# Editing a minibinder against a Rhizobium helix-turn-helix protein

Target: MNQENGQDKSRRRTGLSSWQVRRITEYVDERLEGPVRVDDLAAAAKLSPGHFRRAFSVSFGMSPYAFVMQQRIERAQILLLTSEHEMGDIAFACGLSDHAHFSRLFRRFVGTTPSQWRHELGAQGASQDGMRKADLPPTQDQPLQ

Starting binder, 70 residues: MKFIFFNKIYKEVLLRRLERIAKYYFKRHGAKGANGSKLKEIKKKLEEFVDNKDNDYSDAIKFLIKLLKQ

Structure prediction before any mutation:
Amino acid sequence: MNQENGQDKSRRRTGLSSWQVRRITEYVDERLEGPVRVDDLAAAAKLSPGHFRRAFSVSFGMSPYAFVMQQRIERAQILLLTSEHEMGDIAFACGLSDHAHFSRLFRRFVGTTPSQWRHELGAQGASQDGMRKADLPPTQDQPLQ
Amino acid sequence: MKFIFFNKIYKEVLLRRLERIAKYYFKRHGAKGANGSKLKEIKKKLEEFVDNKDNDYSDAIKFLIKLLKQ
């Protein structure tokens, strides 16, 4: 009972410190709309790129690339709940290149399609008063006829 | 892909995102006053869920959907 049992994880051998995890997570979150380079993440953690990749894998159990993609999908989940924007617009706002790629990644990480996610949790109708504020920039596919 | 909830800071970031999803869900589907109490209950259950090292993000999402639809 009086033993130091709660510090089991402090023995992360080549993993990232809590400060480094916060810095990386914040850096990624602030830059999801565009490129996120592994070298820049390493610099934010004050590590060489090789050391960073090893430490990141120990701490997160996934590559930096996979983590960035997961964060993009997590942001897309919120946008799907808070807007009626088309899937292509949401994909673009989250730094993903096209609708088909977005849908495949979304299903892989979330376990449902973007349309199912919105249908299950967001776009049931009825309660959409005021949540359609401009969370996204103007859409690129806006035909004028 | 297996998500590991070993890092306290990453757990806090993840919990905040799950709670945000719940918050936006209730904003679109419920009365504002009642949602505050239910959000607290969901947050507590999510905190317990993410302490389980065997879960990944997809598991957490499935659990959240179950909680939201009760």

The target was a helix-turn-helix protein from an unclassified Rhizobium, possibly just one domain of it. Binder helices 1 and 3 lay across a hydrophobic patch formed by target I78, L81, W117 and L121, with the polar E74 and Q77 beside it. Toward the binder's N-terminus, the site extended to target F60, M62 and F67.

All structures and binding changes here were computed, and none was observed in an experiment. Each mutant was built on the incumbent, the best design so far, and compared with it. Edits always refer to the binder.

## L14->R/I61->L

L14 only grazed target E74, while I61 rested on target W117. Relative to the incumbent, predicted affinity was lowered. The mutant had no reliable pose, leaving the cause open.

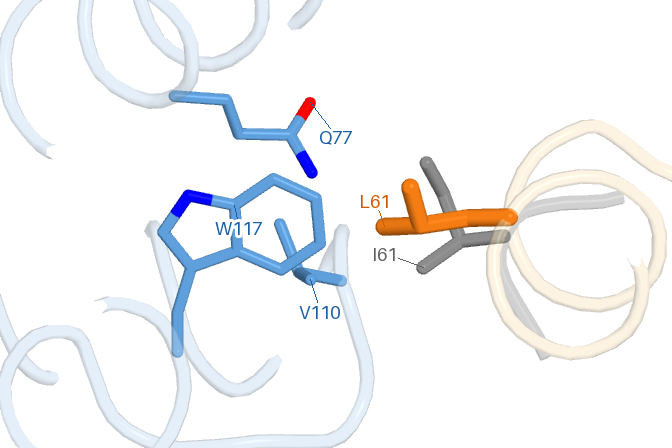
I61->L overlaid on the incumbent's pose near target Q77, V110 and W117, with the old side chain gray, the new one orange and target residues blue. Only one of the repeated predictions is pictured each time, with dashes for its possible hydrogen bonds; the text follows the consensus of the predictions, so the two can differ.

## F5->Y/F6->M/Y57->W/K69->I

Neither phenylalanine made a steady contact. Y57 touched target E74 and hydrogen-bonded to Q77, and K69 engaged target E120 and L121. This mutant was predicted to bind worse. It could not be placed with confidence; losing the polar ends of Y57 and K69 may have contributed.

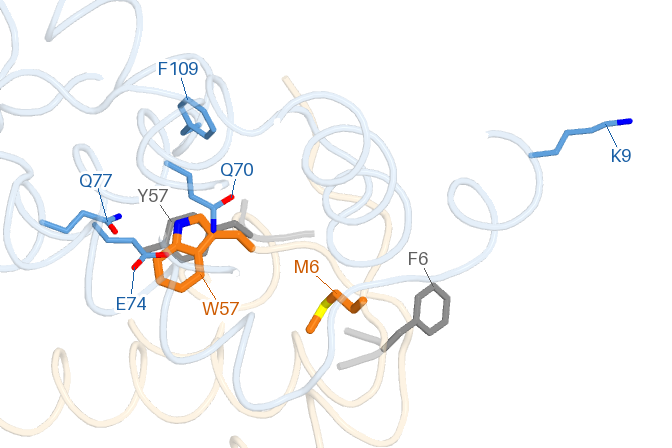
Y57->W and F6->M with target Q70, E74, Q77 and F109.

## N7->S/Y57->P

N7 had no regular partner, whereas Y57 met target E74 and Q77. The computed effect on binding was unfavorable. No dependable pose emerged. Proline removes the ring and a backbone NH, so it plausibly disturbed helix 3.

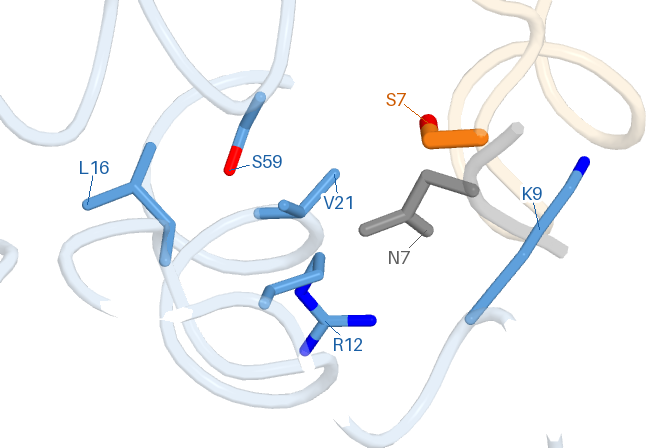
N7->S overlaid on the incumbent's pose near target R12, L16, V21 and S59.

## F6->W/K27->M/Y57->I/L68->Y

F6 and K27 lacked steady contacts, Y57 bonded to target Q77, and L68 leaned on target L121. With these edits, predicted affinity fell. The pose was uncertain, though this was another setback involving replacement of Y57.

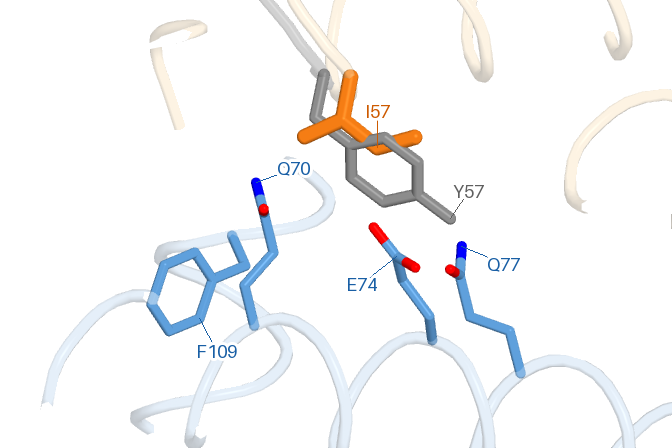
Y57->I overlaid on the incumbent's pose near target Q70, E74, Q77 and F109.

## M1->V/R28->N/I61->L/K69->R

All four touched the target: M1 at M62 and F109, R28 at L81 and through a salt bridge to E84, I61 at W117, and K69 at E120 and L121. Against the incumbent, modelled binding was weaker. There was no trustworthy pose to inspect, but asparagine could not have kept that salt bridge.

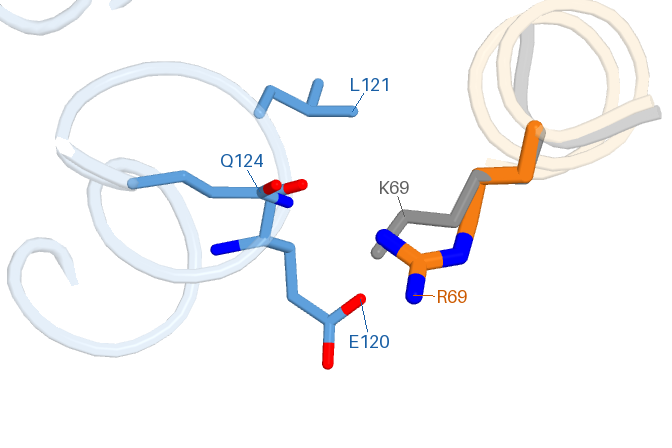
K69->R overlaid on the incumbent's pose near target E120, L121 and Q124.

## Y10->N/I21->V/K27->E/K69->R

Y10 lay against target F60 and F67, I21 against target I78 and W117, and K69 against target E120 and L121. K27 had no steady partner. Expected affinity was lowered, and the pose was unresolved. Shrinking two packing residues at once may have cost hydrophobic burial.

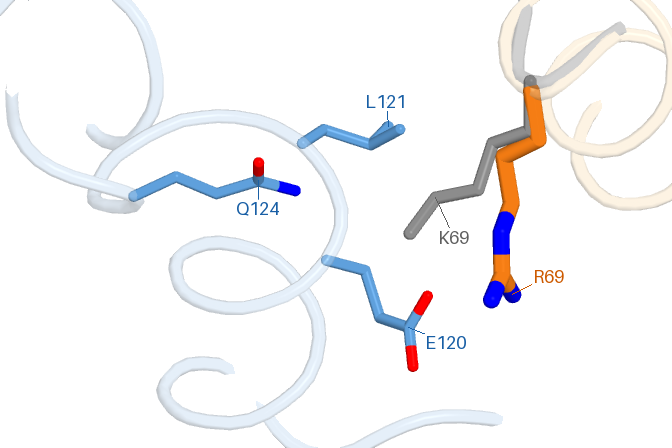
K69->R overlaid on the incumbent's pose beside target E120, L121 and Q124.

## S58->A/I61->N

S58 hydrogen-bonded to the backbone of target V110, and I61 sat on target W117. The mutant was predicted to bind better and became the incumbent.

N61 still touched W117, added target V110 and hydrogen-bonded to target Q77. A58 made a backbone-to-backbone bond with target F109. A small amide probably suited this boundary between polar and greasy surface, although neither edit was tested alone.

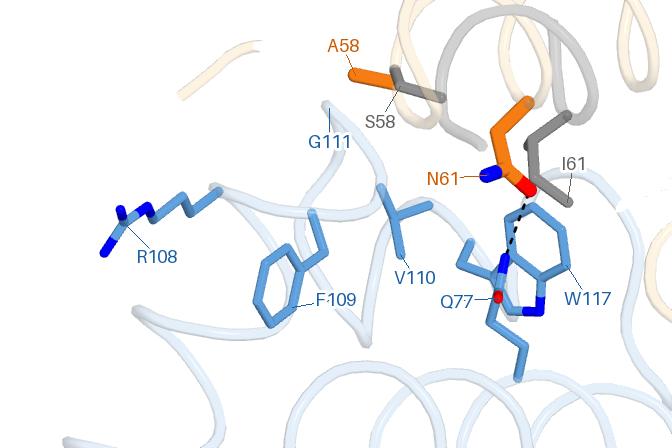
I61->N and S58->A with target Q77, F109, V110 and W117.

## R28->L/N61->Y

R28 now touched target A123, and N61 held its bond to target Q77. The predicted effect was strongly unfavorable.

L28 reached target G122. Y61 packed against target Q77, V110 and W117 without the hydrogen bond, and binder Y57 and A58 lost their bonds too. The ring may have been too bulky for this spot.

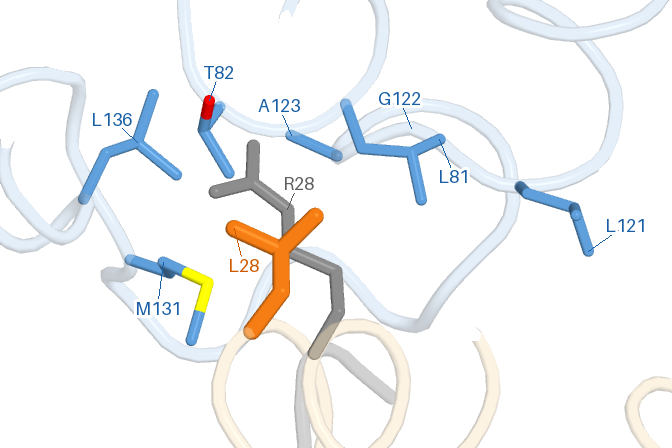
R28->L with target L81, T82, G122 and A123.

## I4->D/R17->S

I4 had no steady contact. R17 touched target F67, hydrogen-bonded to Q71 and formed a salt bridge with E74. With these edits, predicted affinity rose sharply, and both were carried forward.

S17 hydrogen-bonded to target E74, while D4 found no partner. Binder I9 gained target S59 and F60, and binder R20 picked up target I78. The shorter residue perhaps let helix 1 settle better, though D4 could also have contributed. An existing salt bridge was not necessarily worth keeping.

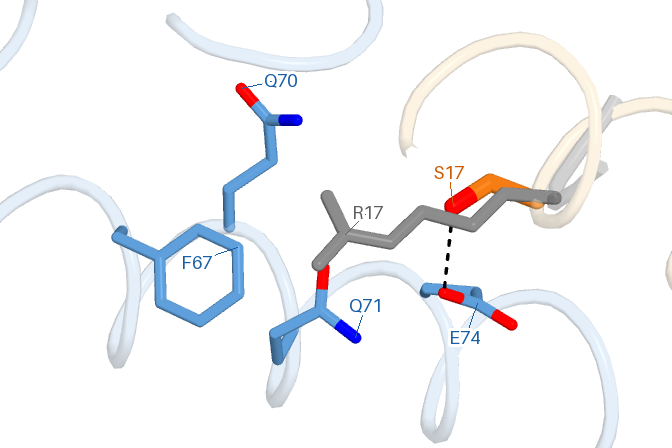
R17->S with target F67, Q70, Q71 and E74.

## R28->K/A58->F

R28 bonded to the backbone of target L81 and touched A123; A58 bonded to the backbone of target F109. Modelled binding was weaker than the incumbent's.

K28 kept only the A123 contact, and F58 merely brushed target R108 and V110. The pose shifted, and binder Y57 lost target Q70 and Q77, suggesting little room for a ring at 58.

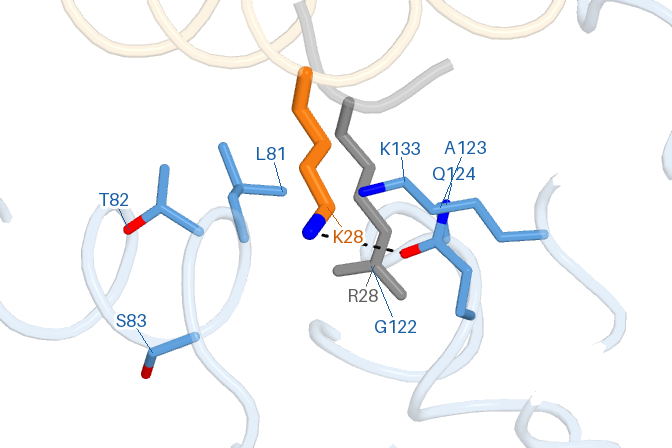
R28->K with target L81, T82, G122 and A123.

## R20->L/N61->G

R20 formed a salt bridge with target E74 and packed against I78, while N61 engaged target Q77 and V110. Predicted affinity was greatly lowered. No credible pose remained. Both polar links were necessarily gone, and glycine may also have loosened helix 3.

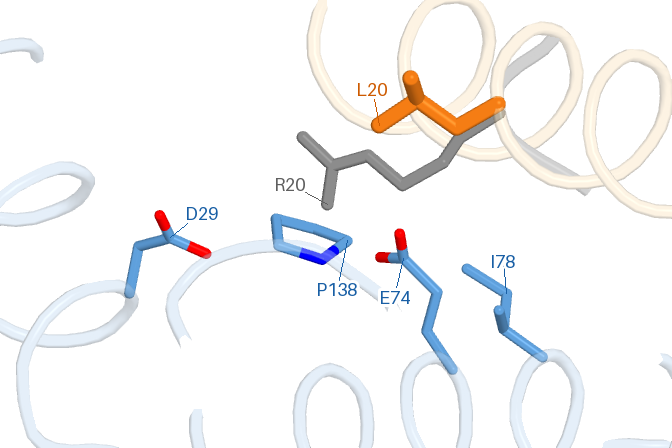
R20->L overlaid on the incumbent's pose near target D29, E74, I78 and P138.

## Y10->F/N61->R/I65->P/K69->E

On the target, Y10 touched M62, N61 bonded to Q77, I65 covered W117 and L121, and K69 paired with E120. The mutant was predicted to bind far worse, with no convincing pose. A proline within helix 3 and an acid facing E120 were both plausible culprits, so this said little about F10.

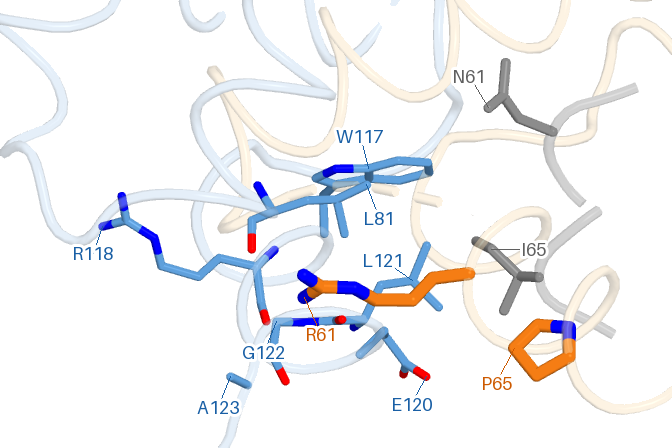
N61->R and I65->P overlaid on the incumbent's pose near target L81, W117, E120 and L121.

## Y10->R/R20->E

Y10 rested on target M62, and R20 engaged target E74 and I78. The computed effect was very unfavorable.

R10 touched target F60 instead, and E20 hardly reached I78. The reversal replaced a salt bridge with likely repulsion from E74, while R10 brought charge to a hydrophobic patch.

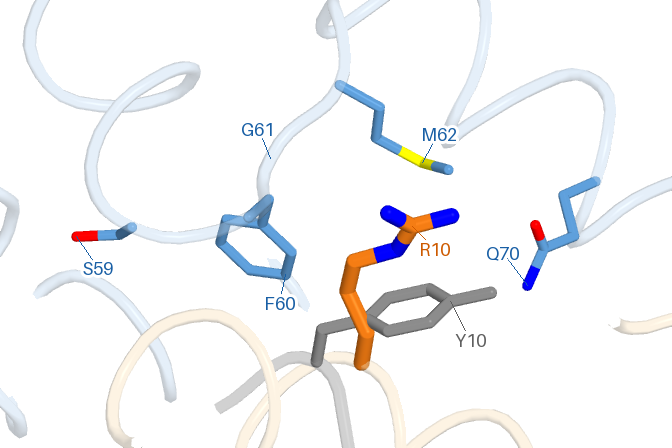
Y10->R with target S59, F60, M62 and Q70.

## F5->L/Y24->M/Y57->K/K69->N

F5 touched target V58, and Y24 covered target I78 and T82. Y57 engaged target Q70, Q77 and F109, and K69 paired with target E120. With these edits, predicted affinity fell steeply.

M24 kept both partners, but L5 lost contact, and K57 and N69 only skimmed the surface. The bridge from binder R20 to target E74 also broke. The damage was probably spread over several sites.

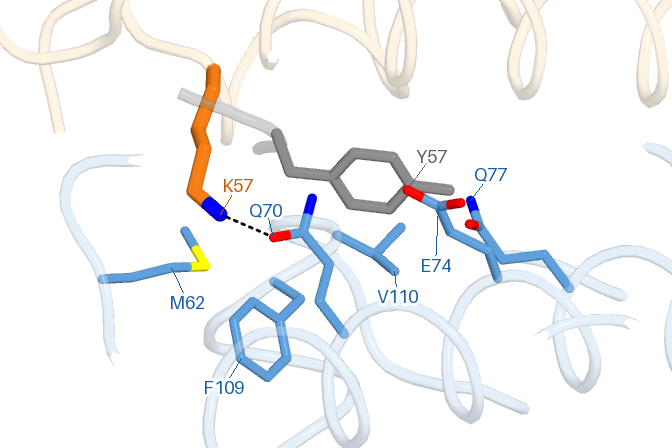
Y57->K with target Q70, E74, Q77 and F109.

## S17->F/H29->S

S17 hydrogen-bonded to target E74, and H29 to the backbone of target L121. Against the incumbent, expected binding was weaker.

F17 spread over target E74, Q77 and I78, and S29 touched target Q124. Both original hydrogen bonds disappeared, along with the salt bridge from binder R20 to E74. Extra packing apparently did not compensate.

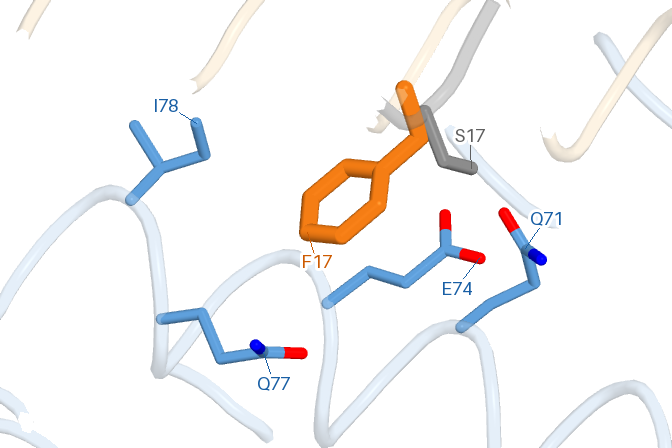
S17->F with target Q71, E74, Q77 and I78.

## S17->R/Y24->I

S17 bonded to target E74, and Y24 lay on target I78 and T82. Predicted affinity was much lowered.

I24 kept its partners and added target L81. R17 regained target Q71 and its salt bridge to E74, but binder R20 lost its own bridge there. The two arginines may have competed for one carboxylate, though I24 could share the blame.

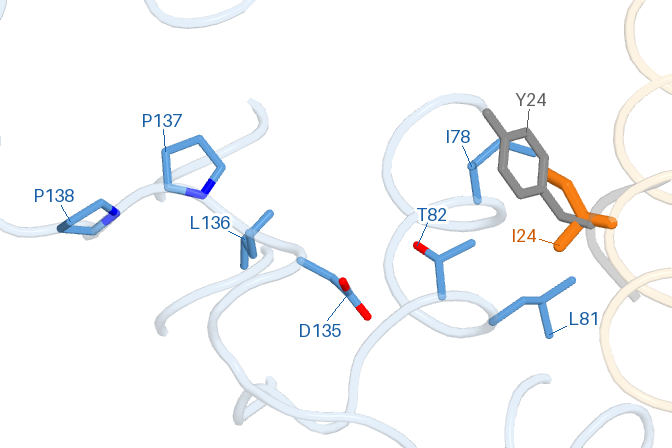
Y24->I with target I78, L81, T82 and P137.

## I21->Y/L68->Y

I21 fitted against target Q77 and W117, and L68 against target L121. This mutant was predicted to bind much worse. Its placement was unreliable; two large rings may have overfilled the central interface.

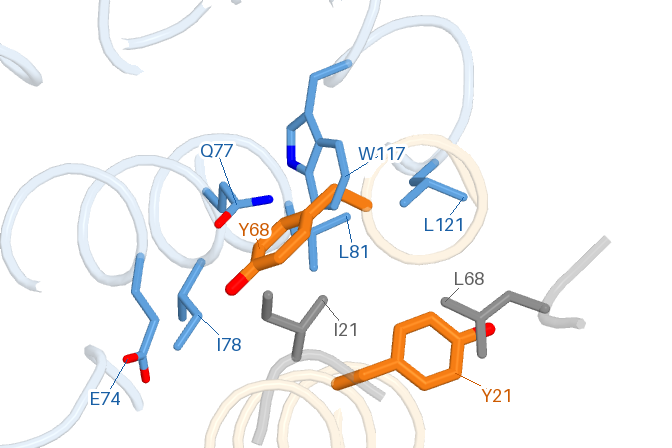
I21->Y and L68->Y overlaid on the incumbent's pose near target Q77, I78, W117 and L121.

## F3->Q/S17->H/I21->F/L68->M

F3 had no steady contact. S17 bonded to target E74, I21 met target Q77 and W117, and L68 touched target L121. The modelled effect was heavily unfavorable.

H17 bonded to target Q77, and F21 added target I78, L81 and L121. However, Q3 remained unengaged, M68 lost contact, and binder Y25 lost L121. The salt bridge from binder R20 vanished again. Larger residues seemed to win contacts at their neighbors' expense.

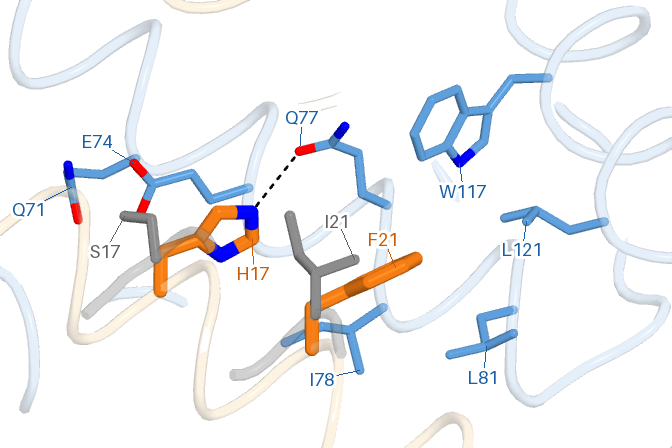
I21->F and S17->H with target E74, Q77, I78, L81 and W117.

## M1->P/K2->E/Y10->F/V13->I

M1 and K2 had no steady partners, Y10 touched target M62, and V13 touched target F67. With these edits, predicted affinity rose, and the mutant became the incumbent.

P1 stayed unengaged, E2 formed a salt bridge with target R108, and F10 kept M62. I13 reached target F60, M62, F67 and L144. Binder F3 and D4 also engaged the target, although binder Y57 lost Q77 and A58 lost its backbone bond. Better anchoring of the N-terminal region probably outweighed those losses, but no single edit could be credited.

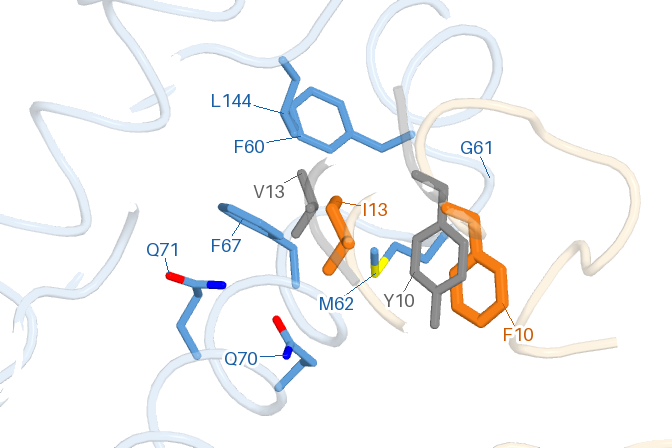
V13->I and Y10->F with target F60, M62, F67 and L144.

## The resulting design

The best design overall: PEFDFFNKIFKEILLRSLERIAKYYFKRHGAKGANGSKLKEIKKKLEEFVDNKDNDYADANKFLIKLLKQ

It carried M1->P/K2->E/I4->D/Y10->F/V13->I/R17->S/S58->A/I61->N. Its modelled interface was confident, and it was predicted to bind far better than the start.

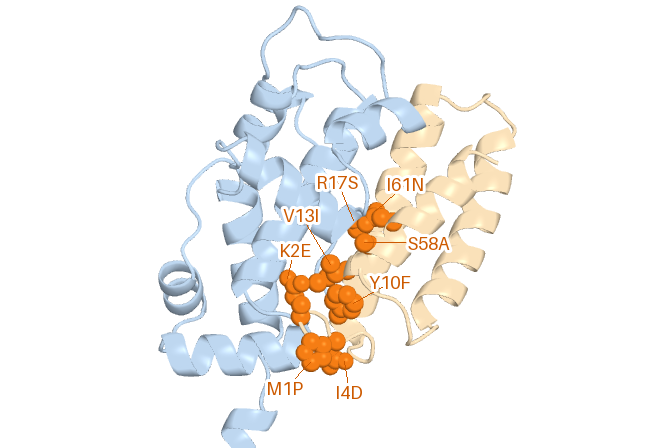
The final complex, with the target pale blue, the binder pale orange and the changed side chains as orange spheres.

## What this target wanted from a binder

Every mutant combined edits, so these preferences are inferences. The predictions favored hydrophobic coverage of two patches. Binder I21, Y24, Y25, I65 and L68 covered the surface around target I78, L81, W117 and L121. Binder F3, I9, F10 and I13 covered the region around target F60, M62 and F67.

Between the patches, they favored a small polar residue at binder 17 beside an arginine at 20, both engaging target E74, and a compact amide at 61 for target Q77. They also favored tyrosine at 57 and a small residue at 58. At the edges, the best design had an acid at 2 facing target R108 and retained R28, H29 and K69.

Mutants were predicted to fare worse when they put bulk at binder 17, 58 or 61, aromatic rings at 21 or 68, acids facing target E74 or E120, or proline in helix 3. Overall, the predictions favored side chains that fitted alongside their neighbors over those that simply touched more of the target.